The target is a response regulatory domain-containing protein from Cyanobacteriota.

Target sequence: MRMKFSEGMKLAGAVMGDENKRNSQPPLVLVVEDNDDNLLLMSYALESLGCKLICQTDSSTTVLVAKEYQPDLILLDILLPSLNGIDVLHYLRQEPLTCNIAVVAVTALAGTEDRERILKAGFDDYISKPYMIEDLEAILFRYLGEKLKQYSAYDLC

Starting binder sequence: MSPEERRALDRAIDGLRGQMRLTRYVAELFGASPEDFAELERLMAAGEALQTGPERYDEVDRETRRFFAEYKRRLAEAAQ

The two are predicted to dock like this:
């Protein structure tokens, strides 16, 4: 039986007698960032907030990884050198298996016009660099809040 | 320098600044020594002072990478 992550998604079976536990798996976040150290830092930050991560350094793999793992949220750095984030978003929206996944732009662009342009391109939201914890927490609760509440109530006990 | 080179440098500077702020945030979550916080503050100030000189960027980038290579071990210990 080749059941990777599904065994980890049951969270070690510590929840005895809770079959068919809704949202028994922690929220899964795909982070697309070309700096390995930033990915490591994000993994510590997001895991401390109750999420699991899939990390990608190459934006061109984003659609395939999203199809395979079905993340609940994608944090996408829009200024990556290989394939720009707006193009990645368009590919995600054209694919039936990924078109409904929430995609949050990660950007160093700060102006009001940039925000409007990002949202008009079809991103669900944005978060600016450098990261503020409150902004990251707000994004996670906005897009994953129901799943975070269910997971935290059971797995942290 | 060419406009393309200028834009690439500006993005690199922004990336370095972002990395240091994210590091500071993680250090606040998991704790860090006073020495690590002091070095983080110094590197963040150095990154904020950068302008367009590629030589100064390379120096700050090198110091940041050296710090983070050592800090990763301490972070892993603090997070276990």
């Amino acid at each position: 039986m080749r059941m990777k992550f599904s065994e980890g998604m049951k969270l070690a079976g510590a929840v005895m007698g809770d079959e068919n536990k809704r949202n028994s798996q922690p929220p899964l976040v795909l982070v697309v960032e070309d700096n390995d150290d930033n990915l490591l830092l994000m993994s510590y930050a997001l895991e401390s907030l109750g999420c699991k991560l899939i990390c990608q350094t190459d934006s061109s793999t984003t659609v395939l990884v999203a199809k395979e793992y079905q993340p609940d949220l994608i944090l996408l750095d829009i200024l990556l050198p290989s394939l720009n984030g707006i193009d990645v978003l368009h590919y995600l929206r054209q694919e039936p298996l990924t078109c409904n996944i929430a995609v949050v732009a990660v950007t160093a662009l700060a102006g009001t016009e940039d925000r409007e342009r990002i949202l008009k391109a079809g991103f669900d939201d944005y978060i600016s660099k450098p990261y503020m914890i409150e902004d990251l927490e707000a994004i996670l609760f906005r897009y994953l809040g129901e799943k975070l509440k269910q997971y935290s109530a059971y797995d942290l006990c | 320098m060419s406009p393309e080179e200028r834009r690439a440098l500006d993005r690199a500077i922004d990336g370095l600044r972002g990395q240091m702020r994210l590091t500071r945030y993680v250090a606040e979550l998991f704790g860090a020594s006073p020495e690590d916080f002091a070095e983080l503050e110094r590197l963040m100030a150095a990154g904020e002072a950068l302008q367009t000189g590629p030589e100064r960027y390379d120096e700050v980038d090198r110091e940041t990478r050296r710090f983070f290579a050592e800090y990763k071990r301490r972070l892993a210990e603090a997070a276990q």

All structures and binding effects described here were predicted by computation rather than measured.

Trial 1 made F68D in the starting binder, the first template. Its Phe68, on helix 3, lay against target Asp37, Leu40 and Leu41. With F68D, the modelled complex seemed far more loosely bound. No reliable pose emerged, but the mutation probably removed hydrophobic cover from the leucines and put a negative charge near Asp37.

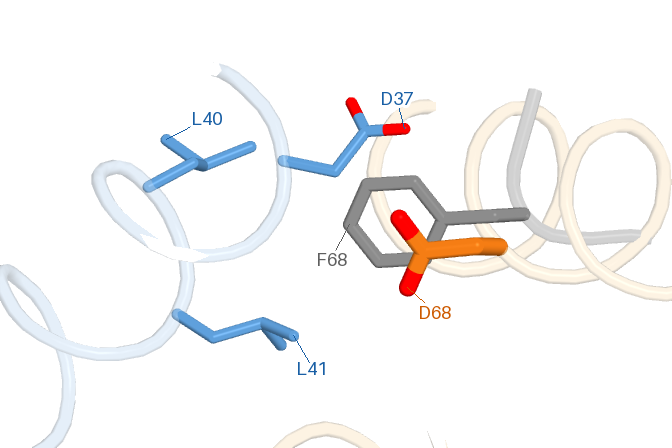
F68D laid onto the earlier pose, with the old side chain gray, the new one orange, and target Asp37, Leu40 and Leu41 blue. In every panel, a dashed line is a polar contact in that particular model; the text counts only contacts that most of the models share.

Trial 2 tested V26M on binder helix 1, where the valine touched target Leu41, Tyr44 and Ala45. Computationally, the binder carrying V26M bound much less favorably than the template. It could not be placed with confidence. The longer methionine may not have fitted a space suited to a compact, branched residue.

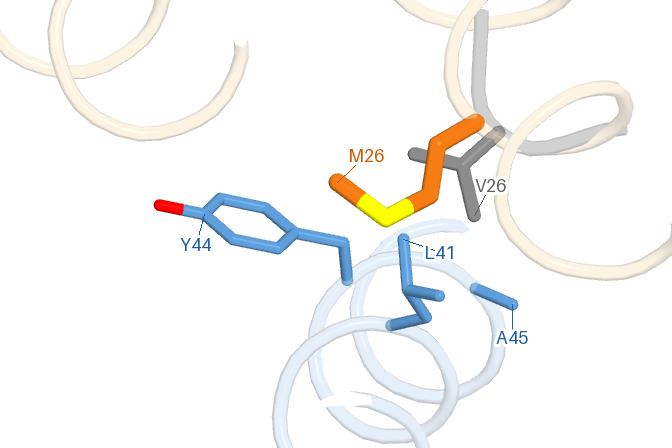
V26M laid onto the earlier pose, with target Leu41, Tyr44 and Ala45.

Trial 3 changed the binder by F68I, replacing the ring that met target Asp37, Leu40 and Leu41. What followed was a large impairment of predicted binding, with no dependable pose. Isoleucine is also hydrophobic, so the reach or flat shape of phenylalanine probably mattered.

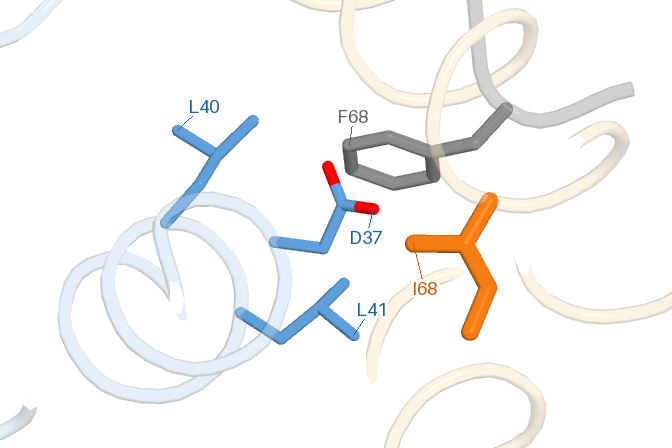
F68I with target Asp37, Leu40 and Leu41.

Trial 4 combined Y25I, V26M and L29Y on helix 1. Binder Tyr25 rested on target Ala45 and Ile133, Val26 met target Leu41, Tyr44 and Ala45, and Leu29 grazed target Ala45 and Ser48. With these mutations, the predicted complex seemed much more loosely bound. Its geometry was uncertain. V26M had been damaging alone and could account for the loss, so the other two mutations could not be judged.

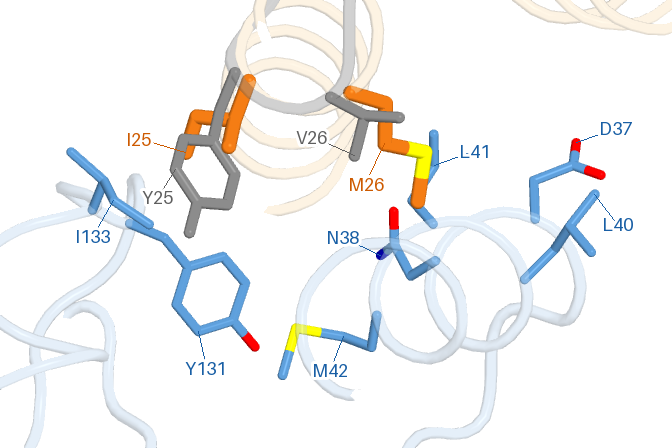
V26M and Y25I laid onto the earlier pose, with target Asp37, Asn38, Leu40, Leu41, Met42, Tyr131 and Ile133.

Trial 5 made P34D on binder helix 2, where the proline had no lasting contact with the target. Computationally, this binder bound more favorably than the template and took its place. Asp34 had no lasting contact either, so the contacts did not explain the gain. An effect on the binder's own helix was possible.

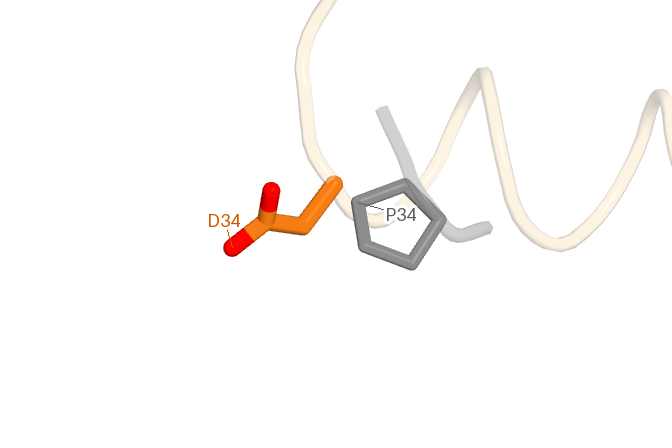
P34D, with no target residue near enough to draw.

Trial 6 introduced A79I near the end of binder helix 3, where the alanine touched target Tyr44. The predicted result was impaired binding. Ile79 still met Tyr44, leaving the cause unclear, although a beta-branched residue generally suits a helix less well than alanine.

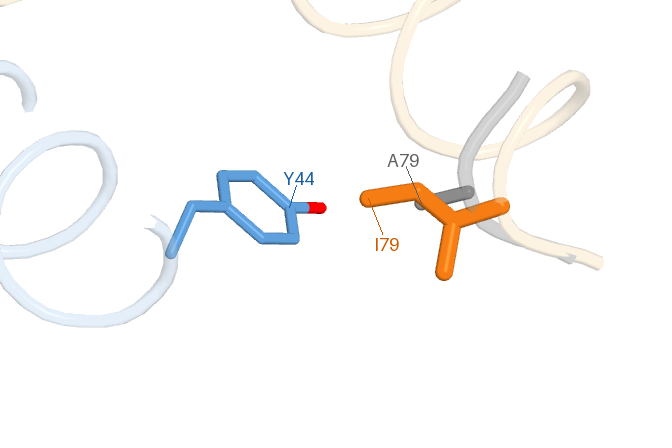
A79I with target Tyr44.

Trial 7 combined L22Q, E28R and F30H on helix 1. Binder Leu22 sat against target Leu41, Met42 and Ile133, Glu28 had no consistent target partner, and Phe30 leaned on target Tyr44. With these mutations, the modelled complex seemed far more loosely bound. The binder adopted a different pose, in which Gln22 hydrogen-bonded to target Asn38 and Tyr131, His30 bonded to the backbone of target Ala108, and Arg28 remained unengaged. The new polar bonds apparently could not replace the original hydrophobic packing, though no single mutation could be blamed.

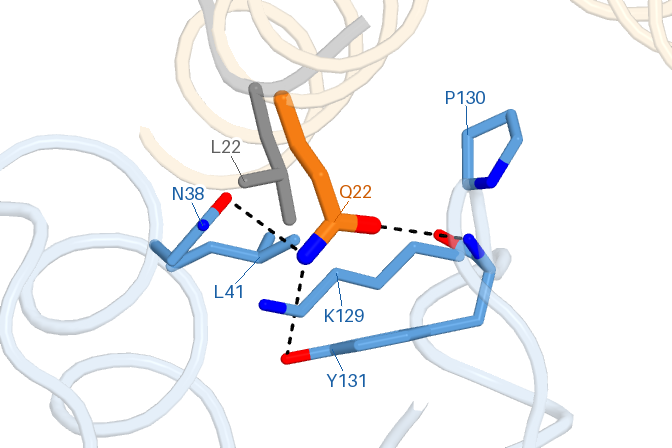
L22Q with the old binder laid onto the new pose, showing target Asn38, Leu41, Lys129, Pro130 and Tyr131.

Trial 8 tested L75F on binder helix 3, where the leucine contacted target Tyr44. Computationally, the binder carrying L75F bound far less favorably than the template. No trustworthy pose was found. A rigid ring may have been too bulky beside Tyr44, which also accommodated binder Val26 and Phe30.

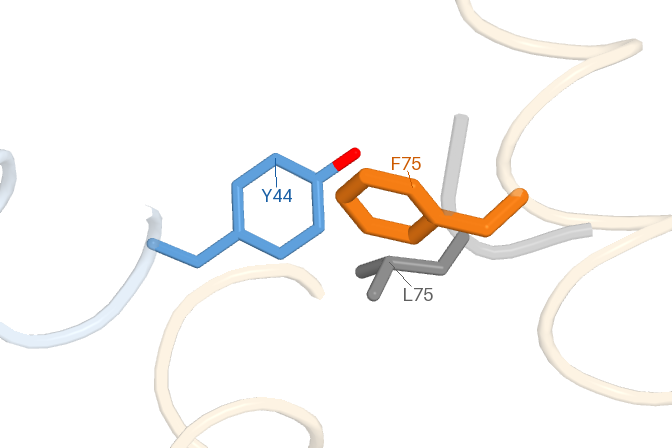
L75F with target Tyr44.

Trial 9 changed binder helix 1 by D14N, at an aspartate lying against target Lys129 and Pro130. What followed was enhanced predicted binding, and the variant became the template. Asn14 kept the Pro130 contact, while binder Arg11 gained one with target Leu109. The aspartate had formed no salt bridge with Lys129, so a neutral amide may have been easier to bury there.

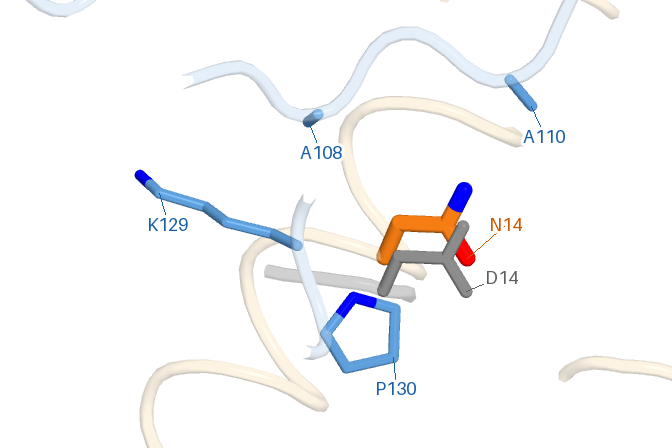
D14N with target Ala108, Ala110, Lys129 and Pro130.

Trial 10 made G15A on binder helix 1, where the glycine only brushed target Ala108 and Lys129. With G15A, the modelled complex seemed about as tightly bound, and the template kept glycine. Ala15 made the same marginal contacts, suggesting that a methyl group added too little to engage this surface.

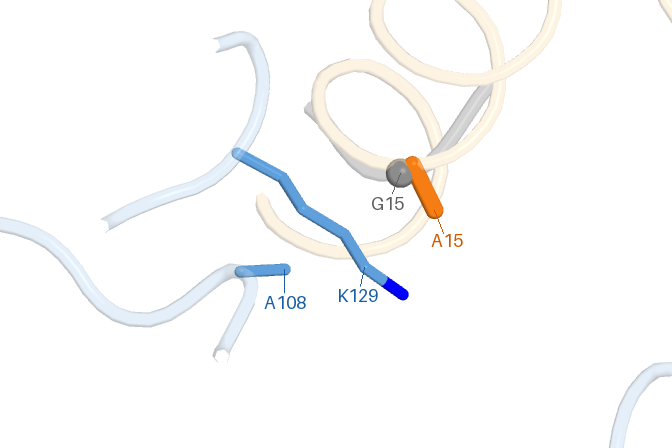
G15A with target Ala108 and Lys129.

Trial 11 repeated F68I in the current template, whose Phe68 touched target Asp37 and Leu41. Computationally, the variant bound much less favorably. Ile68 reached both residues, but contacts were lost along helix 1: binder Arg11 with target Leu79, binder Thr23 with target Leu41, and binder Leu29 with target Ser48. The ring may therefore have helped seat the neighboring helix too.

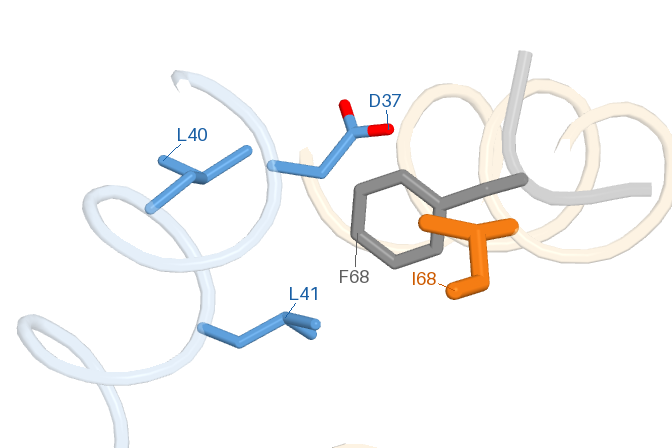
F68I with target Asp37, Leu40 and Leu41.

Trial 12 introduced G18Y on binder helix 1, where the glycine scarcely reached target Pro130. The computed consequence was weaker binding. Tyr18 lay against target Asn38, Lys129, Pro130 and Tyr131 and hydrogen-bonded to Tyr131, but binder Arg11 lost touch with target Leu79 and Leu109. The large ring may have made its own contacts at the price of propping the helix away from that patch.

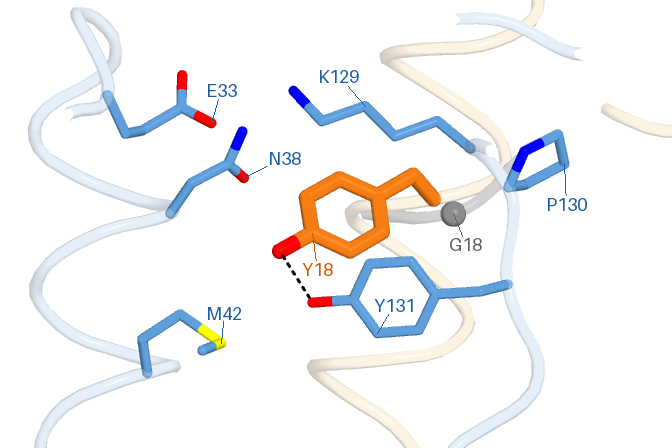
G18Y with target Glu33, Asn38, Met42, Lys129, Pro130 and Tyr131.

Trial 13 combined G15D, R21N and Y71F. On binder helix 1, Gly15 grazed target Ala108 and Lys129, while Arg21 touched target Pro130 and Met132 and hydrogen-bonded to the Pro130 backbone. Binder Tyr71, on helix 3, had no stable target contact. With these mutations, the predicted complex seemed more tightly bound, and all three entered the template.

Asp15 formed a salt bridge with target Lys129 and a hydrogen bond to target Asn38, despite the like charge of target Glu33 nearby. Asn21 stayed on Met132 and bonded to the backbone of target Tyr131, while Phe71 remained unengaged. Binder Tyr25 gained contact with target Ser48, and binder Thr23 lost target Leu41. The new polar pairings plausibly helped, but the trial did not separate the mutations.

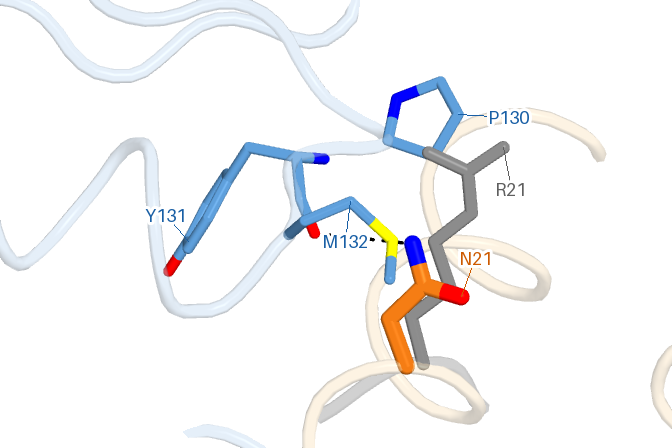
R21N with target Pro130, Tyr131 and Met132.

Trial 14 combined N21I, Y25F and F68K. Binder Asn21 had its bond to the target Tyr131 backbone and its Met132 contact. Binder Tyr25 lay on target Ala45, Ser48 and Ile133, hydrogen-bonding to Ser48, and binder Phe68 met target Asp37 and Leu41. Computationally, the variant bound far less favorably than the template. Ile21 kept Met132 and Phe25 kept Ala45 and Ile133, but both hydrogen bonds vanished. Lys68 only skimmed target Asn38 and Leu41, and binder Gln19 now touched Asn38 without its former hydrogen bond. Given the other variants at position 68, losing the ring was a likely contributor, although the missing bonds may also have mattered.

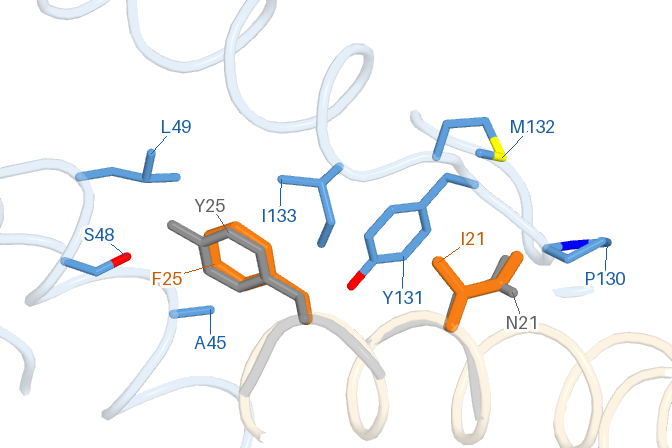
Y25F and N21I with target Ala45, Ser48, Leu49, Pro130, Tyr131, Met132 and Ile133.

Trial 15 changed binder helix 1 by R11I, at an arginine resting on target Leu79, Ala108 and Leu109. Essentially no net effect on predicted binding followed, and the template stayed. Ile11 covered the same patch, suggesting that the arginine had served mainly as packing surface. Binder Arg7 also came near the like-charged target Arg117, which might have offset a hydrophobic gain.

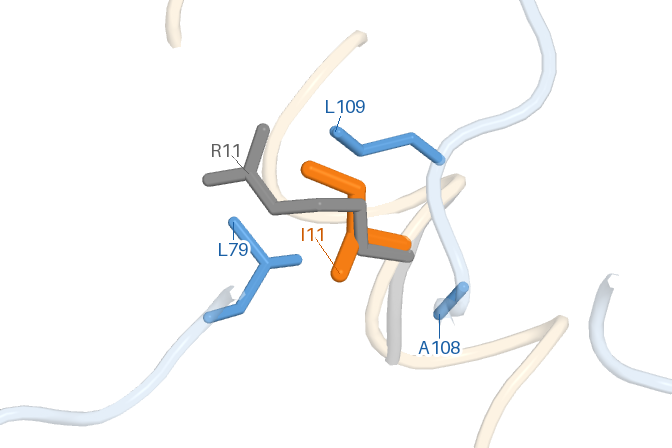
R11I with target Leu79, Ala108 and Leu109.

Trial 16 made E41D on binder helix 2, where the glutamate had no persistent target contact. With E41D, the modelled complex seemed about as tightly bound, and the mutation was not kept. Asp41 likewise stayed off the target, so shortening the side chain while keeping its charge probably altered little.

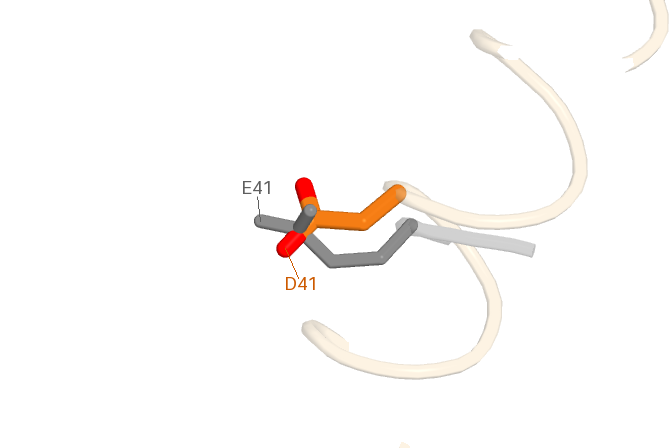
E41D, with no target residue near enough to draw.

Trial 17 tested R11E, reversing the charge of the binder residue that lay on target Leu79, Ala108 and Leu109. Computationally, the binder carrying R11E bound comparably to the template, which was retained. Glu11 touched the same residues. Since positive, nonpolar and negative side chains fared alike, this patch seemed to accept their hydrocarbon portions with little regard for charge.

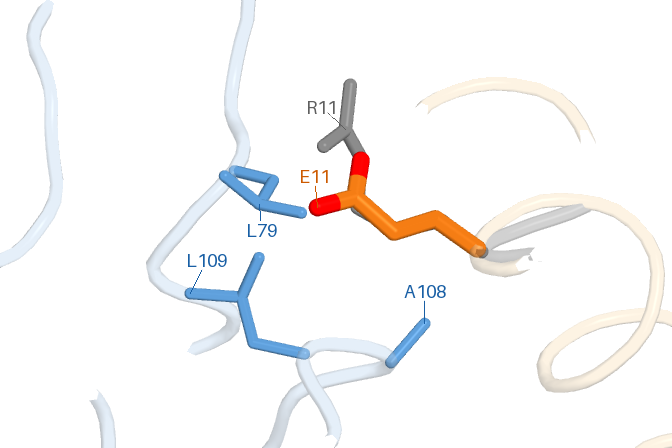
R11E with target Leu79, Ala108 and Leu109.

The best design was the template from trial 13, carrying D14N, G15D, R21N, P34D and Y71F. It was predicted to bind far better than the starting binder, with a confidently modelled interface.

Final binder sequence: MSPEERRALDRAINDLRGQMNLTRYVAELFGASDEDFAELERLMAAGEALQTGPERYDEVDRETRRFFAEFKRRLAEAAQ

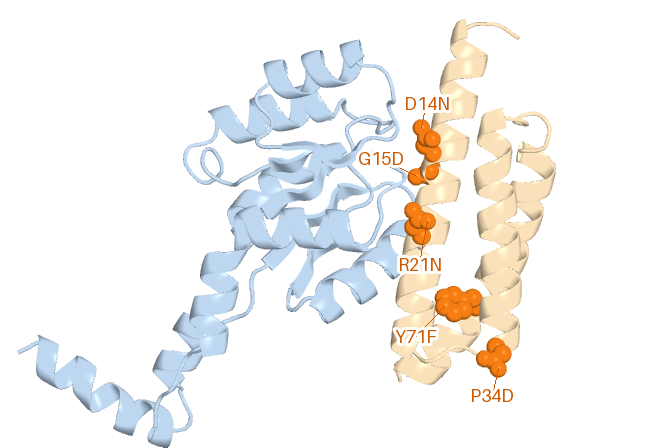
The whole final complex, with the target pale blue, the binder pale orange, and side chains that differ from the start as orange spheres.

Overall, the predictions favored a closely fitted hydrophobic face against the target helix bearing Leu41, Met42, Tyr44 and Ala45. On the binder, this meant phenylalanine at 68, compact valine at 26, leucine at 75 and alanine rather than isoleucine at 79. Binder Leu22, Tyr25 and Phe30 completed that face, although they were changed only in combinations, and the untested Lys72 added a salt bridge to target Asp37.

Beside that face, the predictions favored short polar side chains on binder helix 1: a neutral Asn14, which in the final model bonded to the backbone of target Ala108, Asp15 toward target Lys129 and Asn38, and Asn21 toward the backbone of target Tyr131. The last two were supported only as a group with Y71F. Away from the interface, aspartate was preferred to proline at binder position 34, while binder positions 11 and 41 tolerated the substitutions tried. The predictions argued against replacing the ring at binder position 68, against adding bulk at 18, 26, 75 or 79, and, less certainly, against making 22 and 30 polar.